User: The target is an archaeal winged helix-turn-helix domain-containing protein: MGTDRDRVWAGVLRVSNEQAGFSIEEISRVCEELFGEDAPSRDTIDDTVATMIEWNVLESFGFNGGVTYYIRNDEDINP

The starting nanobody, numbered sequentially, is: QVQLQESGGGLVQAGGSLRLSCAASGSISSLFLLTWYRQAPGKQREWVATMLPGLSPLYASSVEGRFTLSRDNAKNTVYLQMNSLKPEDTAVYYCNLDQIGGEYWGQGTQVTVSS

Modelled complex:
């Protein structure tokens, strides 16, 4: 379960390498490309993204037919 | 541009160990992802392990506890230590680097585990 959340983190990093803003669907697609059958569930993705927003790793903005988009903050997740 | 060079593959008996290396050259971002995949003949490519900044390495359940990723920052090289090898670990192993600016693949290194 904790490793599933870290897989979401890997997906977010990969998608943010490719584009500045991204949706949950794009995170999900990238996780499937990375991990195949070991990709995290949609519920795990949703929960992890919510946590990343709480920690200011991601910011959200939403519109365009109700689709929420995210960007990764320049503040490194650190170090 | 980044170039990746895998090494360390070979023939080993079941229960043995090998260490694979993925050496990266060129401009490497601090926010990279380095992933090992493997592909056996007639099968789809399978995720093995991923190294990412700020977190412990991730492992597929089939290799967890037997394989360990590590990094030598001075040499810009990531290692895959493979212990307790089984015949089903036989495959071509590929390293993949994803970062801002591109995705890069090595040429692959063959690992063969005999019984």
């Amino acid at each position: 379960m904790g490793t599933d959340r870290d897989r979401v983190w890997a997906g977010v990093l990969r998608v943010s390498n490719e584009q500045a803003g991204f949706s949950i669907e794009e995170i999900s697609r990238v996780c499937e490309e990375l991990f195949g059958e070991d990709a995290p569930s949609r519920d795990t993705i949703d929960d992890t993204v919510a946590t990343m927003i709480e920690w200011n790793v991601l910011e959200s903005f939403g519109f365009n037919g109700g689709v929420t988009y995210y960007i990764r903050n320049d503040e490194d997740i650190n170090p | 541009q980044v170039q990746l060079q895998e090494s360390g593959g070979g023939l080993v008996q079941a229960g043995g160990s090998l260490r694979l290396s993925c050496a990266a050259s060129g401009s490497i971002s601090s926010l990279f992802l380095l992933t090992w995949y493997r592909q056996a003949p007639g099968k789809q490519r399978e995720w093995v392990a991923t190294m990412l900044p700020g977190l412990s390495p991730l492992y597929a359940s089939s290799v967890e506890g037997r394989f360990t990723l590590s990094r030598d920052n001075a040499k810009n090289t990531v290692y895959l230590q493979m212990n307790s090898l089984k015949p089903e670990d036989t495959a071509v192993y590929y390293c993949n680097l994803d970062q801002i600016g591109g995705e890069y693949w090595g040429q692959g290194t063959q690992v063969t585990v005999s019984s």

Reply: Every structure and effect described here comes from computational prediction, not measurement.

User: The first mutant combines Leu31Ile, Leu55Arg and Ile100Arg. Leu31 grazes target Leu13, Asn17 and Arg72, Leu55 rests against target Asp6 and Trp9, and Ile100 against target Asn17. What happens?

Reply: Predicted affinity is higher, and this becomes the template. Ile31 meets target Ile77. Arg55 keeps the Trp9 contact and forms a salt bridge with Asp6. Arg100 bridges to target Asp74 and hydrogen-bonds to target Ser16 and Asn17, despite the like-charged Arg72 nearby. Charge pairing probably helps, though the changes share the credit.

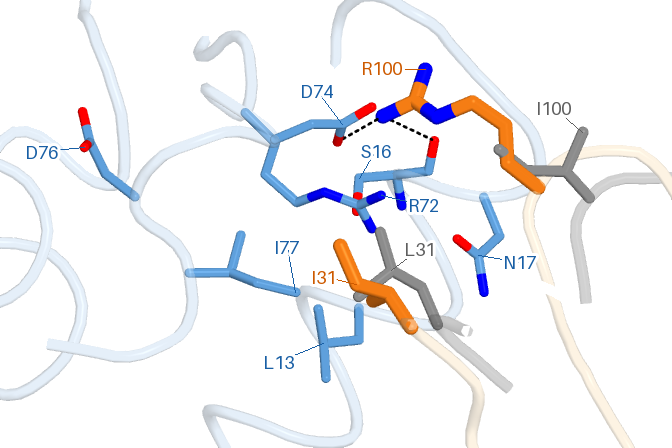
Ile100Arg and Leu31Ile near target Asn17, Asp74 and Ile77, with old side chains gray, new ones orange and target residues blue. In every panel, a dashed line is a polar contact in that particular model; the discussion ignores those that don't recur across predictions.

User: What about Ile31Leu with Glu103Gln? Ile31 touches target Ile77, and Glu103 forms a salt bridge with target Arg14.

Reply: The pair is predicted to be neutral, so the template stays. Leu31 also reaches Ile77, while Gln103 hydrogen-bonds to target Glu18, perhaps offsetting the lost bridge.

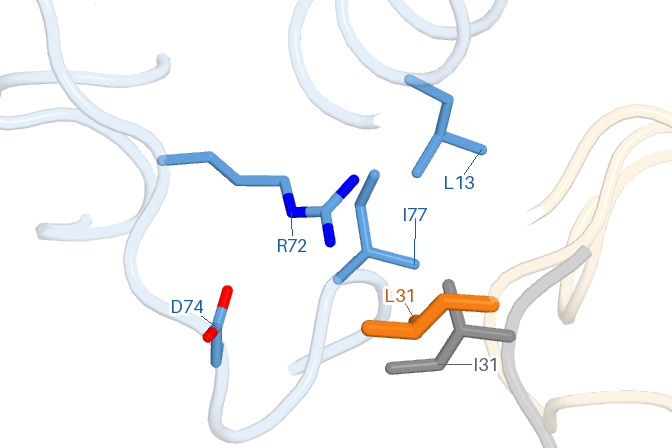
Ile31Leu beside target Leu13 and Ile77.

User: And Ile31Val with Thr50Asp? Ile31 lies against target Ile77, and Thr50 brushes target Phe35.

Reply: This is a large predicted loss, with no reliable binding arrangement. Placing a carboxylate beside an aromatic ring may be costly, but the shorter valine could also contribute.

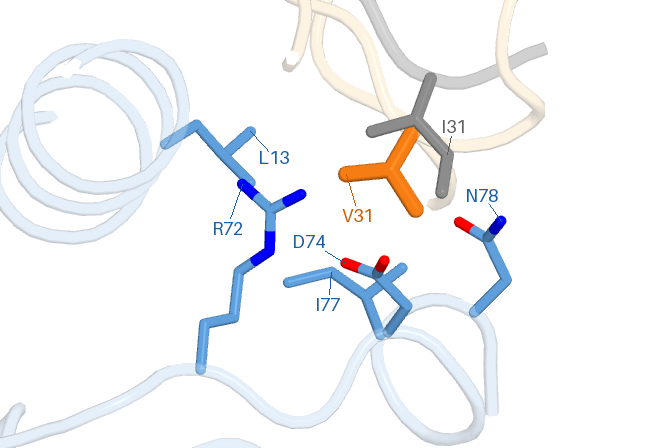
Ile31Val near target Leu13 and Ile77.

User: Next are Arg55Gly and Arg100Ile, at the arginines paired with target Asp6 and Asp74.

Reply: The mutant is expected to be a weaker binder. Gly55 makes no lasting contact, and Ile100 holds only target Asn17. Both salt bridges and the contact with target Trp9 disappear, which likely explains the drop.

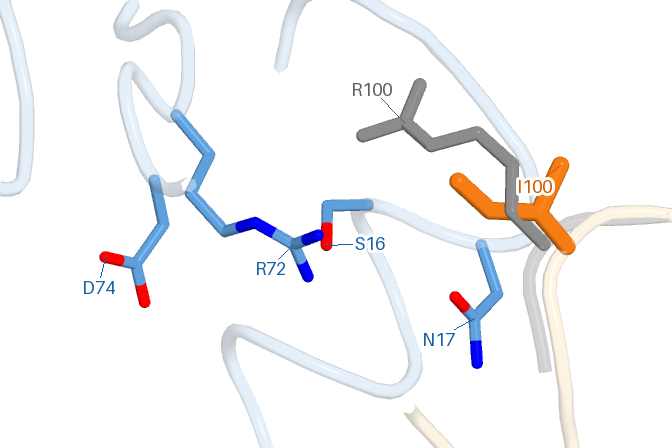
Arg100Ile near target Asn17, Arg72 and Asp74.

User: How do Ser56Arg, Leu58Arg and Gly101Ser fare? Leu58 nestles against target Asp6, Arg7 and Phe35, while Ser56 skims Asp6 and Gly101 skims target Asn17.

Reply: Predicted affinity is far lower, and the model cannot place the nanobody with confidence. Arg58 would bring positive charge near Arg7 and Phe35, a plausible but unisolated cause.

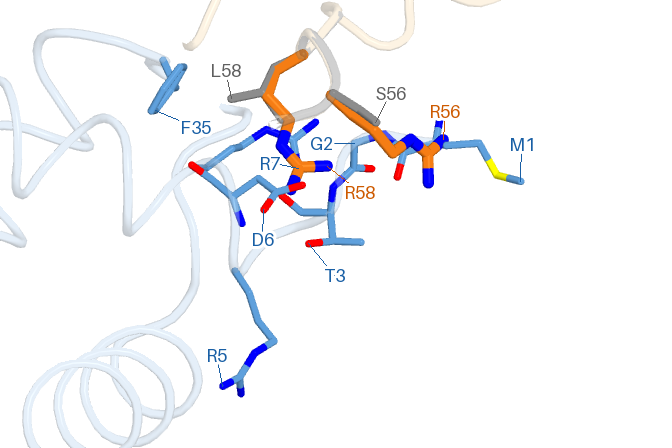
Leu58Arg and Ser56Arg, overlaid on the template's pose, near target Asp6, Arg7 and Phe35.

User: What does Leu33Phe do alone? This CDR1 leucine sits against target Ala10, Leu13 and Arg14.

Reply: It is predicted to be strongly deleterious. Phe33 retains only Arg14, and binder Asp98 loses its backbone hydrogen bond to target Asn17. The ring seems too bulky to settle against this helix as leucine does.

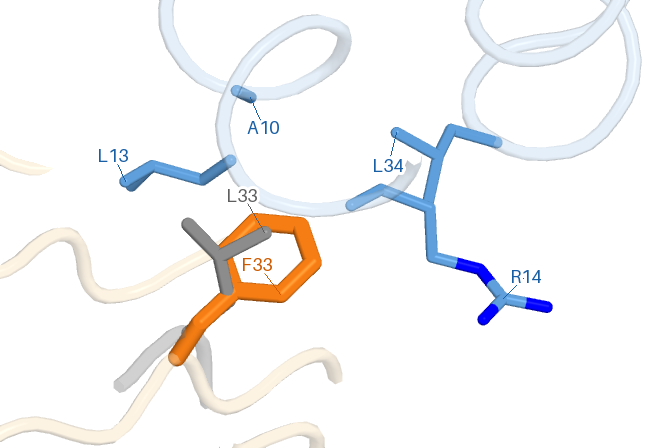
Leu33Phe against target Ala10, Leu13 and Arg14.

User: Consider Pro53Arg with Gly54Tyr in CDR2. Pro53 contacts target Leu13, and Gly54 lies at the fringe of target Asn78.

Reply: A large predicted loss follows. Neither new residue finds a steady partner, and binder Asp98 loses a hydrogen bond to target Asn17. Proline and glycine may shape the loop in a way these larger residues cannot.

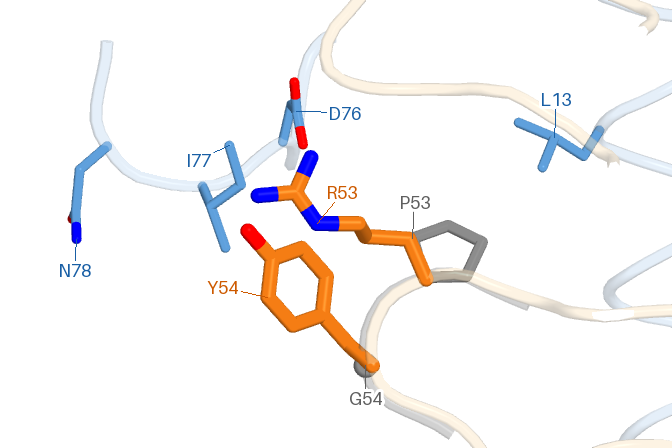
Pro53Arg and Gly54Tyr near target Leu13 and Asn78.

User: What about Arg100Asp? This CDR3 arginine engages target Ser16, Asn17 and Asp74, close to target Arg72.

Reply: Predicted affinity is lower. Asp100 hardly reaches Asn17 and forms no bridge to Arg72. Binder Asp98 loses its backbone bond to Asn17, although binder Tyr37 gains one to target Leu34. The site appears to prefer a long, positive side chain that reaches Asp74.

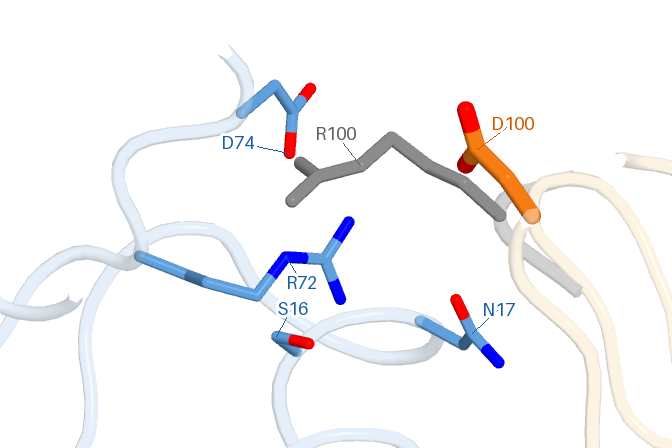
Arg100Asp near target Asn17, Arg72 and Asp74.

User: And Leu52Glu with Leu58Phe? Leu52 covers target Asp6 and Ala10, and Leu58 touches target Asp6, Arg7 and Phe35.

Reply: Together they are predicted to be deleterious. Phe58 keeps the same partners, but Glu52 shifts to target Leu13, which binder Pro53 no longer touches. Repulsion from Asp6 may be responsible, and new CDR1 contacts with target Asp76 and Leu13 evidently do not compensate.

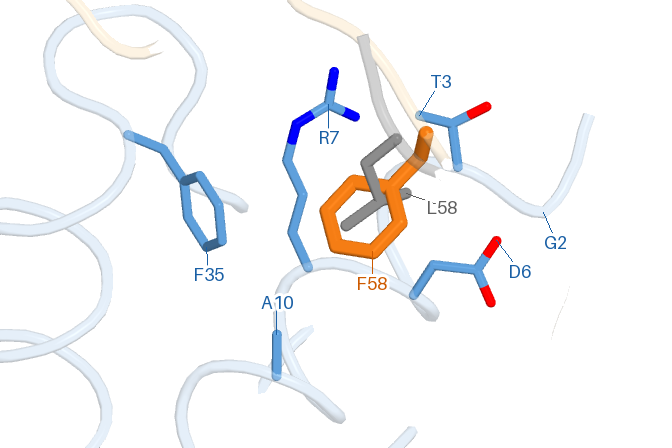
Leu58Phe near target Asp6, Arg7 and Phe35.

User: Now take Thr50Val, Arg55Lys and Gln99His. Thr50 grazes target Phe35, Arg55 engages target Asp6 and Trp9, and Gln99 grazes target Asn17.

Reply: Predicted affinity is essentially unchanged, and the template is kept. Val50 sits more snugly on Phe35, His99 stays peripheral, and Lys55 preserves both of arginine's interactions. Either long cation seems to suit position 55.

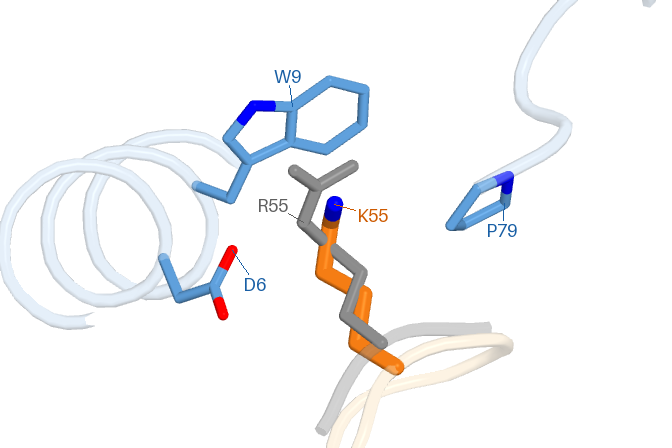
Arg55Lys beside target Asp6 and Trp9.

User: What of Leu58Val alone, at the leucine touching target Asp6, Arg7 and Phe35?

Reply: It gives a predicted gain and becomes the template. Val58 trades Phe35 for target Gly2, and binder Pro57 forms a backbone hydrogen bond with Gly2. Binder Trp47 adds target Leu34, while binder Leu52 exchanges Asp6 for target Trp9. The smaller side chain may let the target's N-terminus approach.

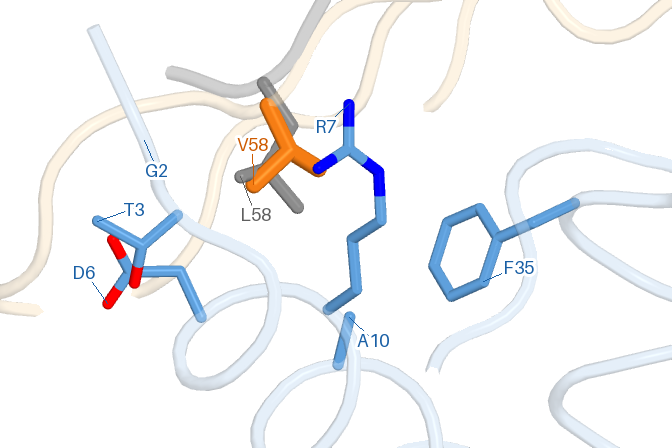
Leu58Val near target Gly2, Asp6, Arg7 and Phe35.

User: How about Ile31Phe? Ile31 now touches target Asp74 and Ile77.

Reply: Expect a weaker binder. Phe31 keeps Ile77 but swaps Asp74 for target Leu13. The contacts offer no clear explanation, though a rigid ring may fit less well than an aliphatic chain.

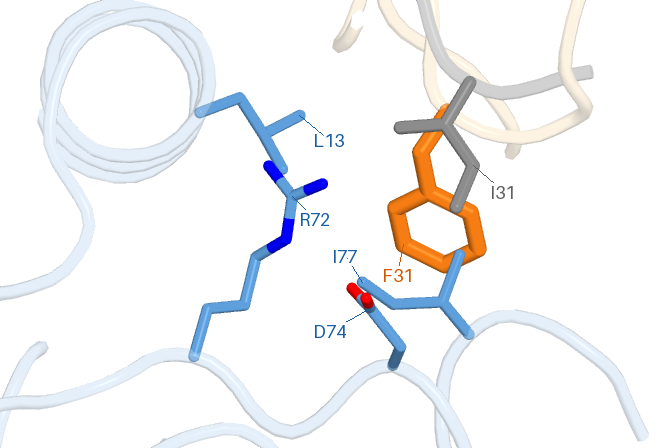
Ile31Phe among target Leu13, Asp74 and Ile77.

User: And Ser56Arg by itself? Ser56 only brushes target Met1, Gly2 and Asp6.

Reply: The change is predicted to be neutral and is not kept. Arg56 remains loosely near Met1 and Asp6, without a salt bridge. This suggests the earlier loss with Ser56Arg came from Leu58Arg or Gly101Ser, although the template differed.

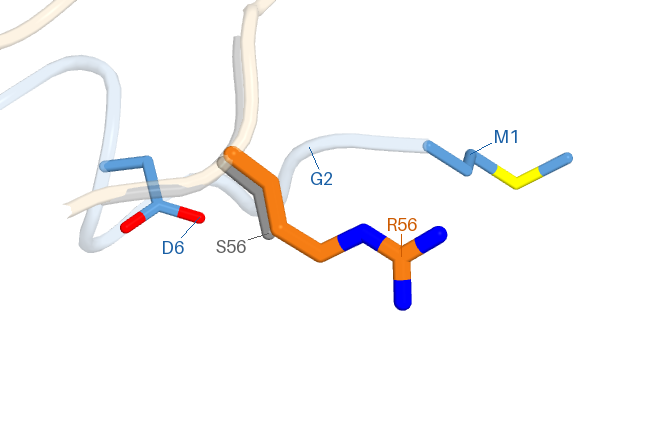
Ser56Arg near target Met1, Gly2 and Asp6.

User: What about Leu33Ala, Val58Leu and Gln99Pro? Leu33 contacts target Ala10, Leu13 and Arg14, Val58 contacts target Gly2, Asp6 and Arg7, and Gln99 skims target Asn17.

Reply: This is expected to be a much weaker binder, with no dependable complex modelled. Leu58 was workable before, so suspicion falls mainly on Ala33 leaving a hydrophobic gap or Pro99 distorting CDR3.

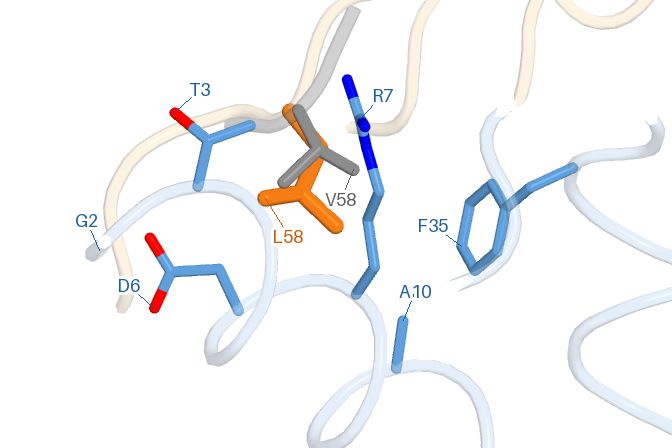
Val58Leu near target Gly2, Asp6 and Arg7.

User: How do Leu52Ile and Ser56Pro fare? Leu52 rests on target Trp9 and Ala10, and Ser56 grazes target Met1, Gly2 and Asp6.

Reply: They are predicted to be beneficial, and both enter the template. Ile52 touches Asp6 and Ala10, Pro56 presses against Gly2 and Asp6, and binder Arg55 lies closer along Asp6. Binder Glu103 also loses its unfavorable proximity to target Glu18. A stiffer, better-seated CDR2 is plausible, but neither change is isolated.

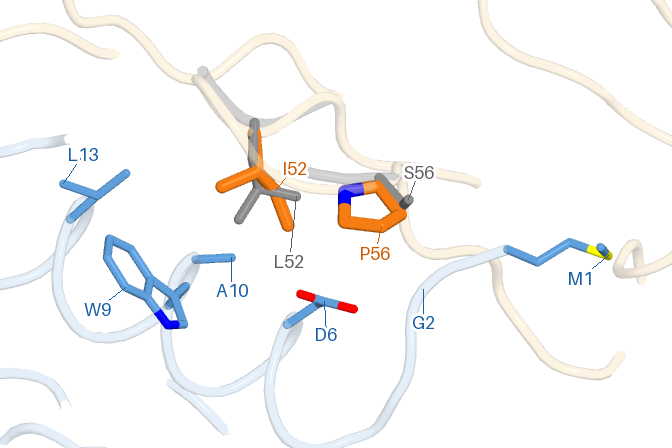
Leu52Ile and Ser56Pro near target Gly2, Asp6, Trp9 and Ala10.

User: And Gly54Ser with Arg55Phe? Gly54 skirts target Asn78 and Pro79, while Arg55 lies along target Trp9 and bridges to Asp6.

Reply: Predicted affinity falls steeply, so the template stands. Phe55 contacts Asp6, Trp9 and Pro79 but cannot form the salt bridge, and Ser54 only brushes target Ile77 and Asn78. The lost charge pair, a need for glycine's flexibility, or both could be responsible.

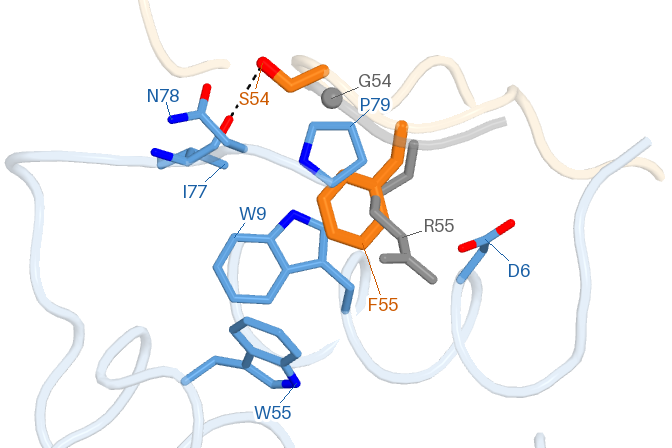
Arg55Phe and Gly54Ser near target Asp6, Trp9, Asn78 and Pro79.

User: Which design is best overall?

Reply: The template carrying Leu31Ile, Leu52Ile, Leu55Arg, Ser56Pro, Leu58Val and Ile100Arg has a confidently modelled interface and far higher predicted affinity than the start: QVQLQESGGGLVQAGGSLRLSCAASGSISSIFLLTWYRQAPGKQREWVATMIPGRPPVYASSVEGRFTLSRDNAKNTVYLQMNSLKPEDTAVYYCNLDQRGGEYWGQGTQVTVSS

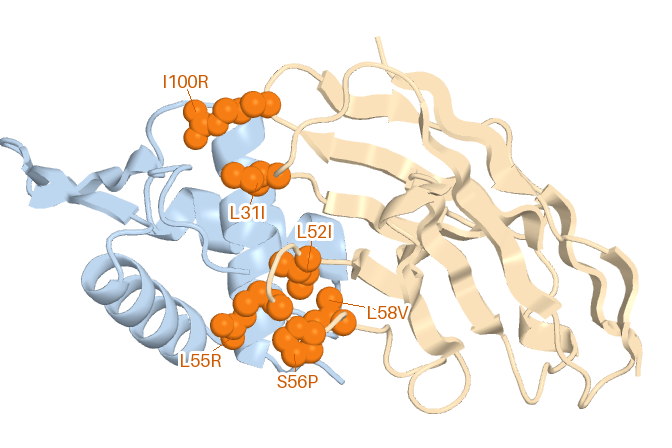
The final complex, with the target pale blue, the binder pale orange and changed side chains as orange spheres.

User: What does this target want from a binder?

Reply: The predictions favor a close nonpolar fit flanked by charge pairs. Binder Leu33, Ile52 and Pro53 cover the helix bearing target Ala10 and Leu13, framework Trp47 covers target Leu34 and Phe35, and isoleucine or leucine at 31 meets target Ile77. Compact Pro56 and Val58 suit the target's N-terminus.

For charge, they favor arginine or lysine at 55 facing target Asp6, and arginine at 100 facing target Asp74. Binder Asp98 engages target Arg14 and Asn17, while the bridge from binder Glu103 seems replaceable.

They disfavor phenylalanine at 31 or 33 and aspartate at 100. With less certainty, since the changes came in combination, they argue against acids at 50 or 52, arginine at 58, an uncharged residue at 55, and replacing Pro53 or Gly54.